Variants of a nanobody against exodeoxyribonuclease

Target, exodeoxyribonuclease: MRVISLNVNGIRSAERKGFFPWMQQQNADVICLQETKAQINQLSEDPFFPKNYHCFYHDAEKKGYSGVAVFCKTKPDNVISGIGRVDFDAEGRFIEAQFGNLSVISLYLPSGSSGEERQNFKFSFLDYFAPLLQERGQDGRNYIICGDWNIAHKAIDLKNWRGNQKNSGFLPEERAWMDTLFAEDQWIDAFRVVNQEADQYTWWSNRGQAWAKNVGWRIDYQVVSTALKDKIIGTSIYKDERFSDHAPLIVDYDL

Starting nanobody, numbered sequentially along the chain: DVQLVESGGGLVQAGGSLRLSCAASGFTFGFQPMYWGRQAPGKGREWVSGIAARGLITYYASSVKGRFTISRDNAKNTLYLQMNNLKPEDTALYYCARSRVQTRLGRAYWGQGTQVTVSS

Backbone model:
């Protein structure tokens, strides 16, 4: 089972950059997209609803902002959007597709980089989301939670870790939240099960030559149920083409 | 068909209590986050409260926090709103809603509502 996660930084922009032909070549079973920046009524069926996929969007109330999607080769049994808090769910940050005992989720965790008010919103989201993840870890289901988590977990997960310790995405509180998430063997970072190398990133600033010099952050994850640890076949970050300021995170599961 | 049918509204004096119910059908209720919203006369719709699928995680707008309690019974496919210490500004049409999902085939869905009138 191949699962792809990508923050598209505008799904129409990613389309113009060649995302959909590339996506078709991957033969992925599930594609999780974040930051679609479009309401469903702004999207033509071709190419934003590929006919070989069952396509589900959770768009934001604000036009041209946020939004997530999940594309499924197999029709899911259920689709769930939102997490039960209207200020978070108005931003279109969570969609879940269910396949028997397996759930695949597209998550766009709030960014705090635009100021203190947005950082406080991010902290509120983290506080609300943590107990939901604890419930999901104990409900007898298996999960693949894809998305832009907007947090680099450890110093190995960003190039300039020393200079970013006071910046959103690498704050002590955010790193501690990720530590707690992975504690007690409920949730694992699928990428780090397979790859422990430095200089592995999923996002690069448009400033300077961050892409060319690989000055990046690993803020995109597939966070999975511990029961799936020995089902992870391989991982890759696709960097041969640029569809976004993020790169696609591909994980293959023996499912 | 998805159906959400609200009940339990009525006329009540300020300081009183009401319990609203929302009967859900046509979908797997126990997997969906659910919400209460309201629309006061001459005003736009506002969200009042939300509850996660298992019913343990809840959210309240600041105007009702401490006075209103959202709950659900997944075995009965029913959502509840217990409203205590009601104020005249709580006068509104109250409606339940399920989580917003947009596809080529569907959108977020809500019921017709039940009227709550709080007299001073």
């Amino acid at each position: 089972m191949r699962v792809i996660s990508l923050n598209v930084n505008g799904i129409r922009s990613a389309e113009r950059k060649g995302f959909f032909p590339w996506m078709q070549q991957q033969n992925a079973d599930v594609i999780c997209l974040q930051e679609t920046k479009a309401q469903i009524n702004q999207l033509s069926e071709d190419p934003f609803f590929p006919k070989n996929y069952h396509c589900f969007y959770h768009d934001a109330e604000k036009k041209g902002y946020s939004g997530v999607a999940v594309f499924c080769k197999t029709k899911p049994d259920n689709v769930i959007s939102g997490i039960g808090r209207v200020d978070f769910d108005a931003e279109g940050r969570f969609i879940e597709a269910q396949f028997g005992n397996l759930s695949v989720i597209s998550l766009y965790l709030p960014s705090g980089s635009s100021g203190e008010e947005r950082q406080n919103f991010k902290f509120s989201f983290l506080d609300y989301f943590a107990p939901l993840l604890q419930e999901r870890g104990q409900d007898g289901r298996n999960y693949i939670i894809c998305g832009d988590w907007n947090i680099a977990h450890k110093a190995i997960d960003l190039k300039n870790w020393r200079g970013n310790q006071k910046n959103s995405g690498f704050l002590p509180e955010e790193r501690a939240w990720m530590d707690t998430l992975f504690a007690e063997d409920q949730w694992i970072d699928a990428f780090r099960v397979v790859n422990q190398e430095a200089d592995q990133y999923t996002w690069w600033s448009n400033r300077g030559q961050a892409w060319a010099k690989n000055v990046g952050w690993r803020i995109d994850y597939q966070v999975v149920s511990t029961a799936l640890k020995d089902k992870i076949i391989g991982t890759s970050i696709y960097k041969d083409e640029r569809f976004s300021d993020h790169a696609p995170l591909i994980v293959d599961y023996d499912l | 068909d998805v159906q959400l049918v609200e009940s339990g509204g009525g006329l009540v004096q300020a300081g009183g209590s009401l319990r609203l119910s929302c009967a859900a059908s046509g979908f797997t209720f126990g997997f969906q986050p659910m919400y209460w919203g309201r629309q006061a006369p001459g005003k736009g719709r506002e969200w009042v409260s939300g509850i996660a699928a298992r019913g343990l995680i809840t959210y309240y707008a600041s105007s009702v926090k401490g006075r209103f309690t959202i709950s659900r019974d997944n075995a009965k496919n029913t959502l509840y709103l217990q409203m205590n210490n009601l104020k005249p500004e709580d006068t509104a049409l109250y409606y339940c809603a399920r989580s917003r999902v947009q596809t080529r085939l569907g959108r977020a869905y809500w019921g017709q509502g039940t009227q709550v009138t709080v007299s001073s």

All structures and outcomes here were predicted computationally, and none was checked by experiment.

Assessed Y59I; the binder was predicted to fall far short of its parent, the starting design. In the parent, Tyr59 of the binder's CDR2 loop lay against target Arg85. With isoleucine there, the nanobody could not be placed reliably on the target. An aromatic ring offers arginine a broad, flat face, which a shorter, branched side chain probably could not supply.

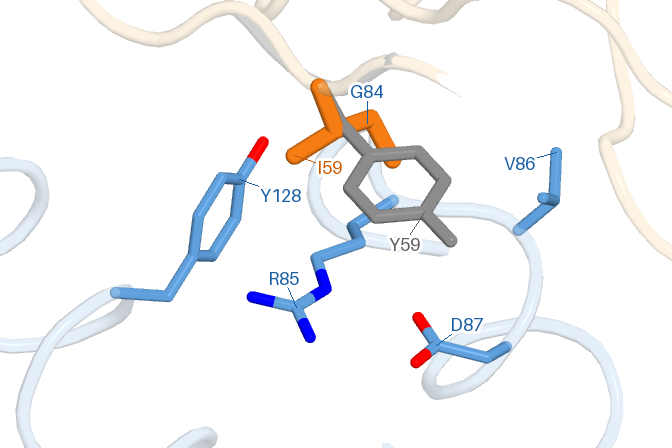
Y59I laid onto the parent's pose near target Arg85, Val86 and Asp87, with the old side chain gray, the new one orange and target residues blue. In every panel, a dashed line is a polar contact in that particular model; the text counts only contacts that most of the models share.

As a result of I57F/Y59A, predicted affinity dropped sharply. Binder Ile57 had rested on a helical patch formed by target Tyr128, Pro131 and Leu132. Phenylalanine added bulk there, while alanine removed the ring beside target Arg85. No dependable pose emerged, so crowding at the patch could not be told apart from loss of the ring.

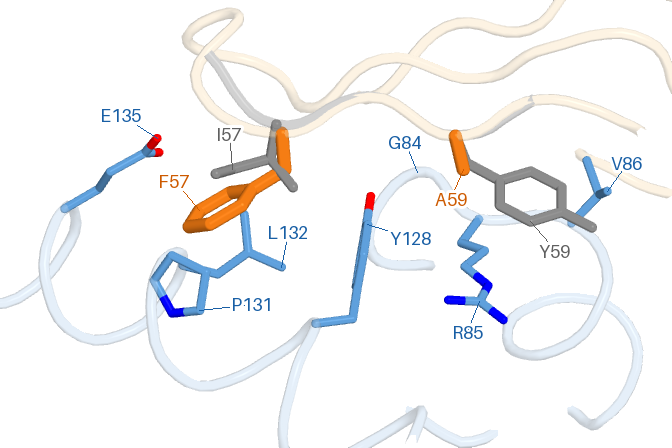
I57F/Y59A on the parent's pose, with target Arg85, Tyr128, Pro131 and Leu132.

The computed effect of Q102P/R104L on binding was strongly unfavorable. In the parent's CDR3, Gln102 touched target Ile40 and Asp59 and shared a backbone hydrogen bond with target Tyr57, while binder Arg104 formed a salt bridge with target Glu45. Proline restricts the backbone and lacks an amide hydrogen, and leucine has no charge. Either could have unsettled the loop, but the variant's placement was too uncertain to tell.

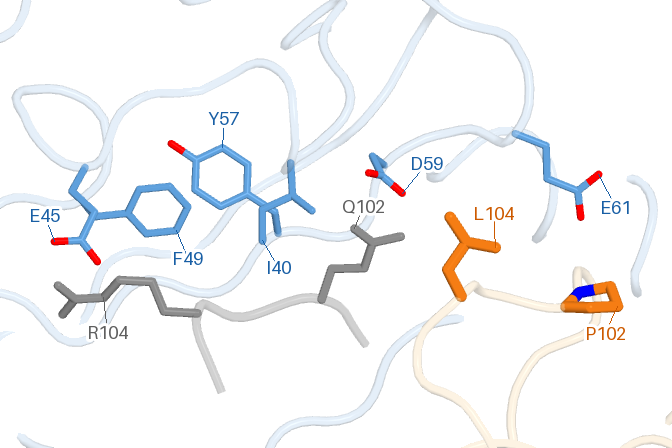
Q102P/R104L on the parent's pose, with target Ile40, Glu45, Tyr57 and Asp59.

Introduced A52S/Y59A; the binder was now expected to bind the target far less readily. Ala52 in CDR2 had only grazed target Ile83, Gly84, Tyr128 and Leu132. Serine brought a hydroxyl to these mostly nonpolar surroundings, although losing the binder's Tyr59 ring might have been enough on its own. The complex had no well-defined arrangement.

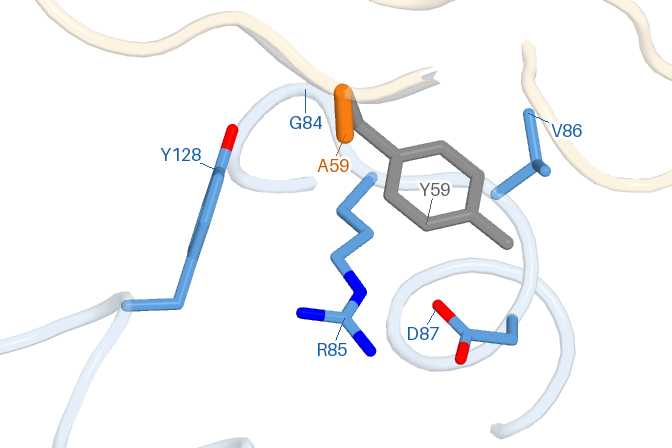
Y59A on the parent's pose, with target Gly84, Arg85 and Val86.

Assessed Y35S/R107K; the modelled binder badly underperformed the parent. Tyr35 in CDR1 had pressed against target Gly84 and Val86 and hydrogen-bonded to target Asp89, whereas Arg107 in CDR3 had no lasting contact. Serine keeps a hydroxyl but lacks tyrosine's reach and surface. That made Y35S the likelier cause, though it was not tested alone and the variant gave no trustworthy pose.

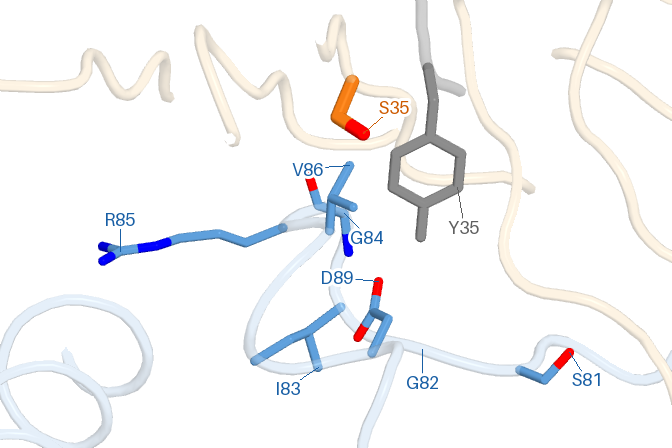
Y35S with target Gly84, Val86 and Asp89.

With L56G/Y59A, computed affinity fell steeply. The mutations stripped away the CDR2 side chains that had met target Glu135 and Arg85, respectively, and the binding geometry became uncertain. Glycine may also have loosened the loop, but its share could not be separated from that of Y59A.

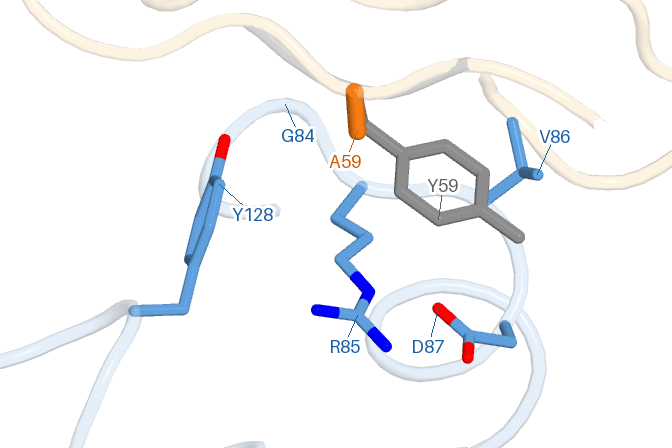
Y59A on the parent's pose, near target Arg85, Asp87 and Tyr128.

For Y59R/S99G, the predicted effect on binding was highly unfavorable. Ser99 in CDR3 had sat against target Ser81 and hydrogen-bonded to its backbone, and glycine left no side chain for that role. Arginine at binder position 59 would also bring a positive charge next to target Arg85. Without a reliable structure, both explanations remained plausible.

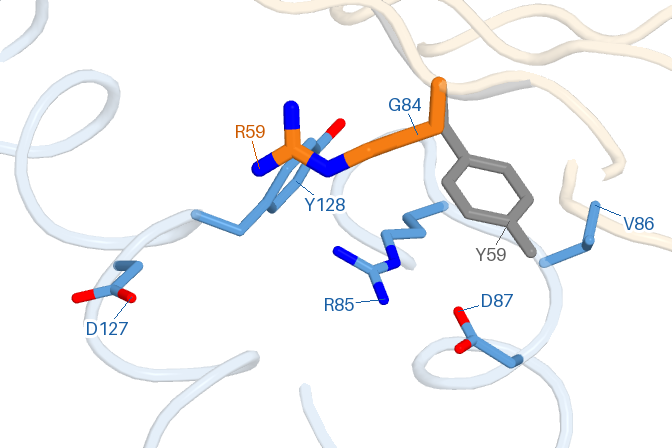
Y59R on the parent's pose, with target Arg85, Asp87 and Asp127.

Introduced A52I; the binder was now predicted to engage the target much less readily. No convincing pose was found. The light contact of binder Ala52 with target Ile83, Gly84, Tyr128 and Leu132 might have suggested a cavity to fill, but this single mutation pointed instead to a space too tight for a bulky, branched side chain.

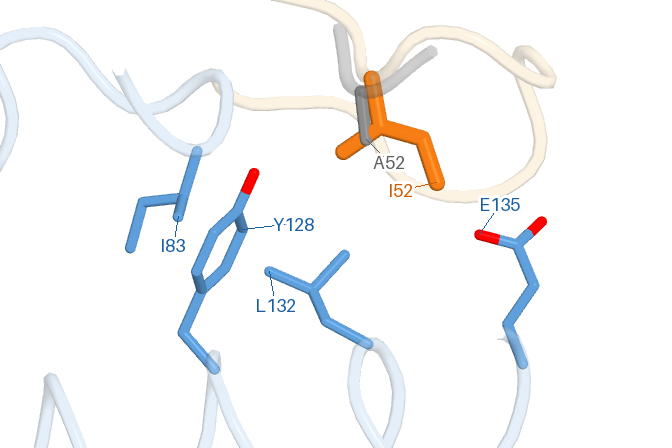
A52I with target Ile83, Tyr128 and Leu132.

Assessed G50I/T103E; in the prediction, the binder trailed the parent by a wide margin. Gly50 in CDR2 had brushed target Gly84, and Thr103 in CDR3 had leaned on target Phe56. Isoleucine may have blocked a close approach to the target loop, or glutamate may have been ill suited beside a nonpolar ring. The variant could not be positioned with confidence, and the starting design remained the parent.

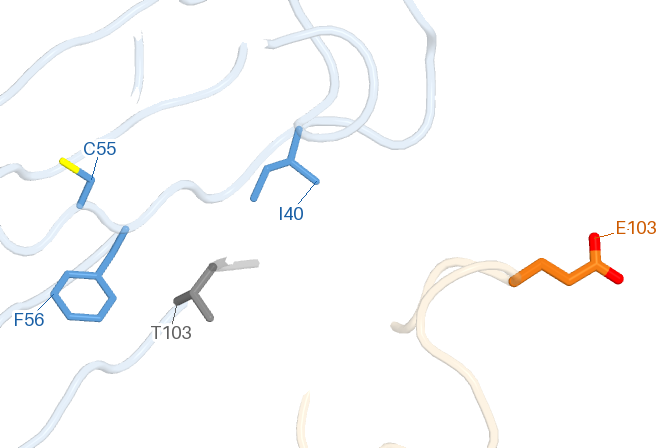
T103E on the parent's pose, with target Ile40, Cys55 and Phe56.

As a result of I57L, predicted affinity increased. Binder Leu57 covered target Tyr128, Pro131 and Leu132, just as isoleucine had, and nearby binder Tyr59 gained a contact with target Asp87. Leucine has the same size but branches farther from the backbone, which perhaps let CDR2 settle more comfortably against the helix. This design became the parent.

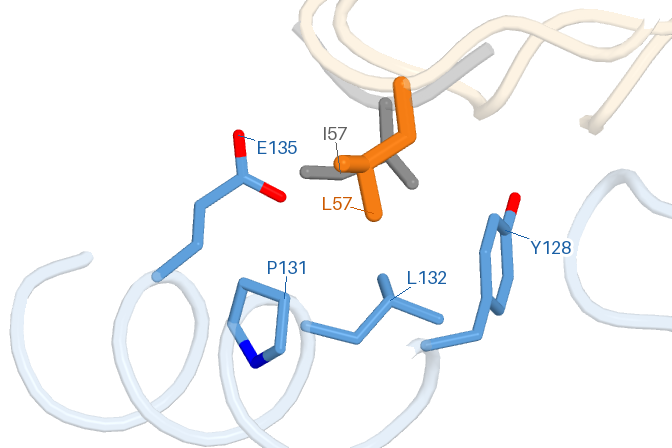
I57L with target Tyr128, Pro131 and Leu132.

The modelled effect of R100V/Q102G on binding was favorable. In the parent, Arg100 only skimmed target His58 and Ser81, and the valine replacing it found no steady partner in this structure. Binder Gly102 kept the backbone hydrogen bond with target Tyr57 but gave up glutamine's contact with target Ile40 and its hydrogen bond to target Asp59. Binder Ser99, Thr103 and Arg104 also lost their packing against target Ser81, Phe56 and Glu45, respectively. These losses did not explain the improvement. Both mutations were carried forward.

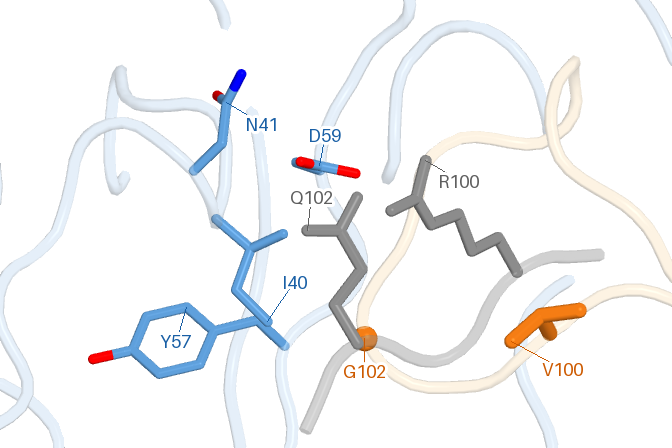
R100V/Q102G with target Ile40, Tyr57 and Asp59.

Introduced Y59A/R104K; the binder was now expected to bind far less readily. In the current parent, Tyr59 spanned target Arg85, Val86 and Asp87. Binder Arg104 lay along target Gln39, Asp59, Ala60 and Glu61, with its backbone hydrogen-bonded to that aspartate. The variant had no settled pose. Since lysine preserved the charge, the missing ring seemed the likelier cause, in line with the other designs that lacked it.

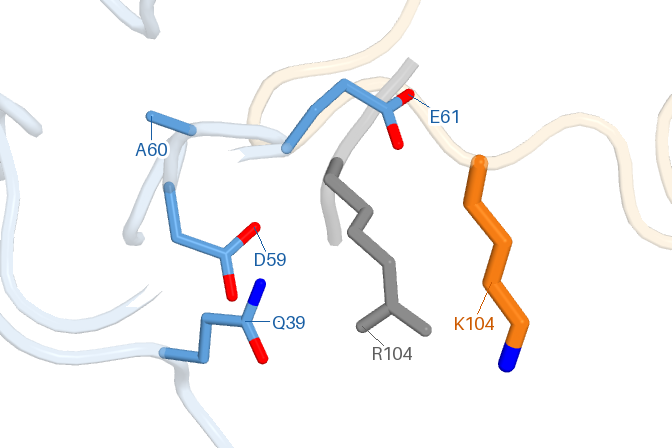
R104K on the parent's pose, with target Gln39, Asp59, Ala60 and Glu61.

Assessed R54N/V101Y; the binder was predicted to perform far worse than the parent. Arg54 in CDR2 had touched target Glu135 and formed a salt bridge with target Asp139, while Val101 in CDR3 nestled against target Phe56 and Val79. Asparagine removed the charge, and tyrosine may have been too large for the valine's site. No reliable complex was obtained to distinguish these effects.

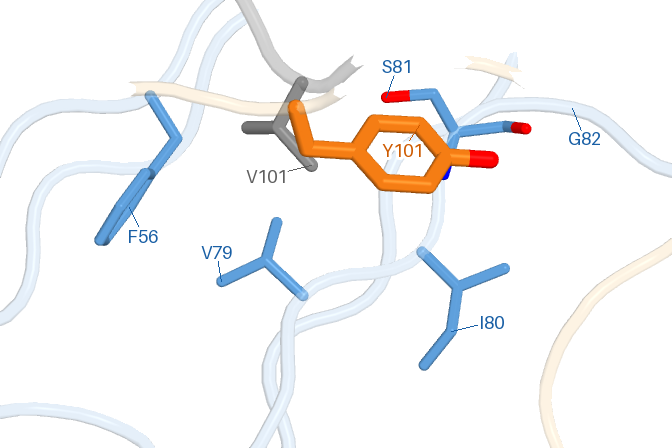
V101Y on the parent's pose, with target Phe56 and Val79.

With R54S/Y59W, computed affinity rose. Binder Ser54 hydrogen-bonded to target Glu135, and the salt bridge to target Asp139 was gone. Binder Trp59 lay against target Arg85 and Val86, without the tyrosine's contact to Asp87, and binder Tyr35 gained a hydrogen bond to the backbone of target Gly84. The larger ring may have seated this target loop better, but neither mutation could be credited alone. The salt bridge appeared dispensable, at least in this pairing, which cast more suspicion on V101Y in the previous design. R54S/Y59W joined the parent.

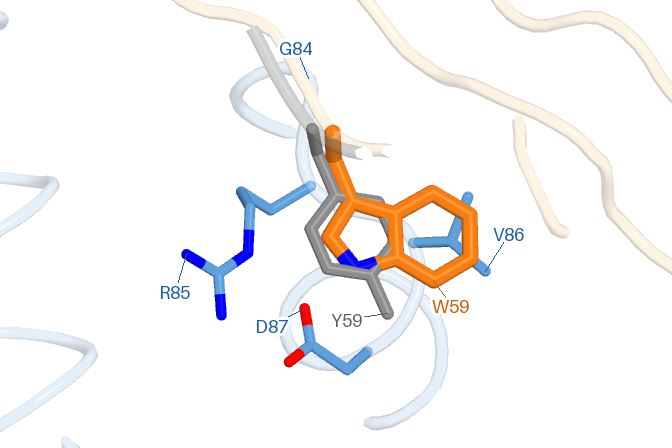
Y59W with target Gly84, Arg85, Val86 and Asp87.

The predicted effect of R104Y on binding was essentially nil. Binder Arg104, by now in a salt bridge with target Asp59, gave way to a tyrosine that made only glancing contact with target Ile40, Cys55, Phe56 and Tyr57. The charge pair therefore seemed to contribute little on balance, consistent with the arginine's changing partners from one parent to the next. The parent kept Arg104.

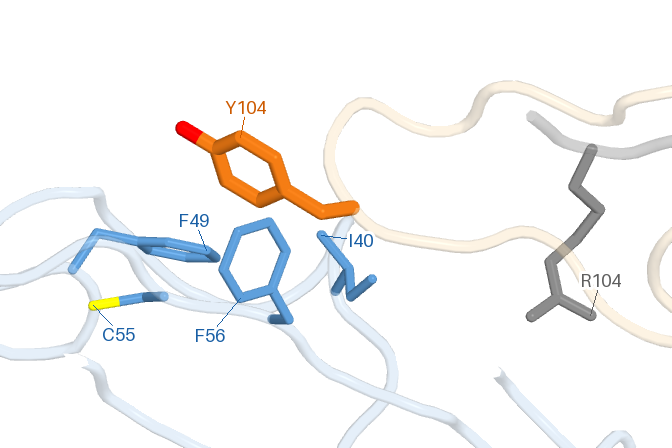
R104Y with the parent laid onto the new pose, near target Ile40, Cys55 and Phe56.

Introduced L57I/V100M; the binder was now predicted to bind much less readily. In this parent, Val100 had come to rest on target Val86, Asp89 and Ala90, and methionine met the same residues. Binder Ile57 likewise kept leucine's partners, target Tyr128, Pro131 and Leu132, but binder Phe31 lost its contact with target Ile80. The return to isoleucine undid an earlier gain, and the longer methionine may have nudged the binder out of position, though the contacts hardly accounted for so large a drop. Neither mutation was kept.

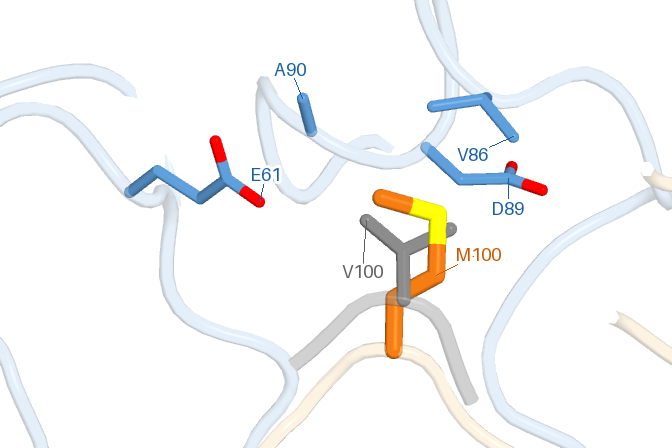
V100M with target Val86, Asp89 and Ala90.

The best design overall carried R54S/I57L/Y59W/R100V/Q102G. It was predicted to bind far better than the starting nanobody, and its interface was modelled with confidence.

Final nanobody: DVQLVESGGGLVQAGGSLRLSCAASGFTFGFQPMYWGRQAPGKGREWVSGIAASGLLTWYASSVKGRFTISRDNAKNTLYLQMNNLKPEDTALYYCARSVVGTRLGRAYWGQGTQVTVSS

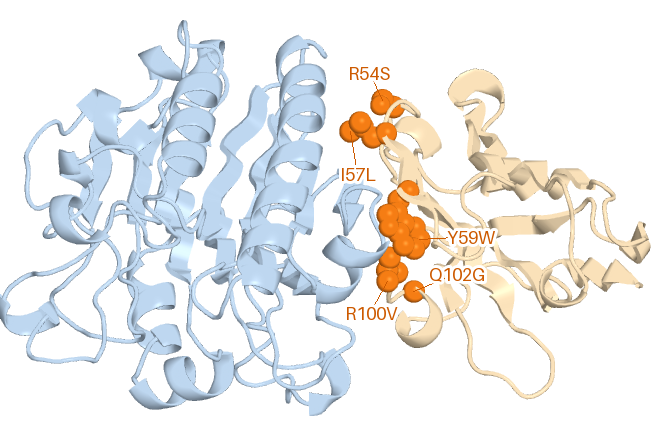
The whole final complex, with the target pale blue, the binder pale orange and the side chains that differ from the start as orange spheres.

Taken together, the predictions favored a binder that gripped the target from Val79 to Ala90. Binder Phe31 and Pro33 covered target Ile80, while binder Gln32 and the backbone of Ile51 hydrogen-bonded to the target backbone at Val79 and Gly84, respectively. Binder Tyr35, Trp47, Trp59 and Val100 gathered around target Val86, with the tyrosine also bonding to target Gly84 and Asp89. The clearest preferences in the binder were an aromatic ring at 59 against target Arg85, leucine over isoleucine at 57 against the target's Tyr128 helix, and a small residue at 52. Serine at 54, valine at 100 and glycine at 102 were favored only as parts of paired mutations, and position 104 accepted arginine or tyrosine.

The predictions argued most directly against removing the ring at binder position 59 or adding bulk at 52. More tentatively, since these came with other mutations, they argued against shortening Tyr35, placing proline at 102, or using large side chains at 50, 100 and 101.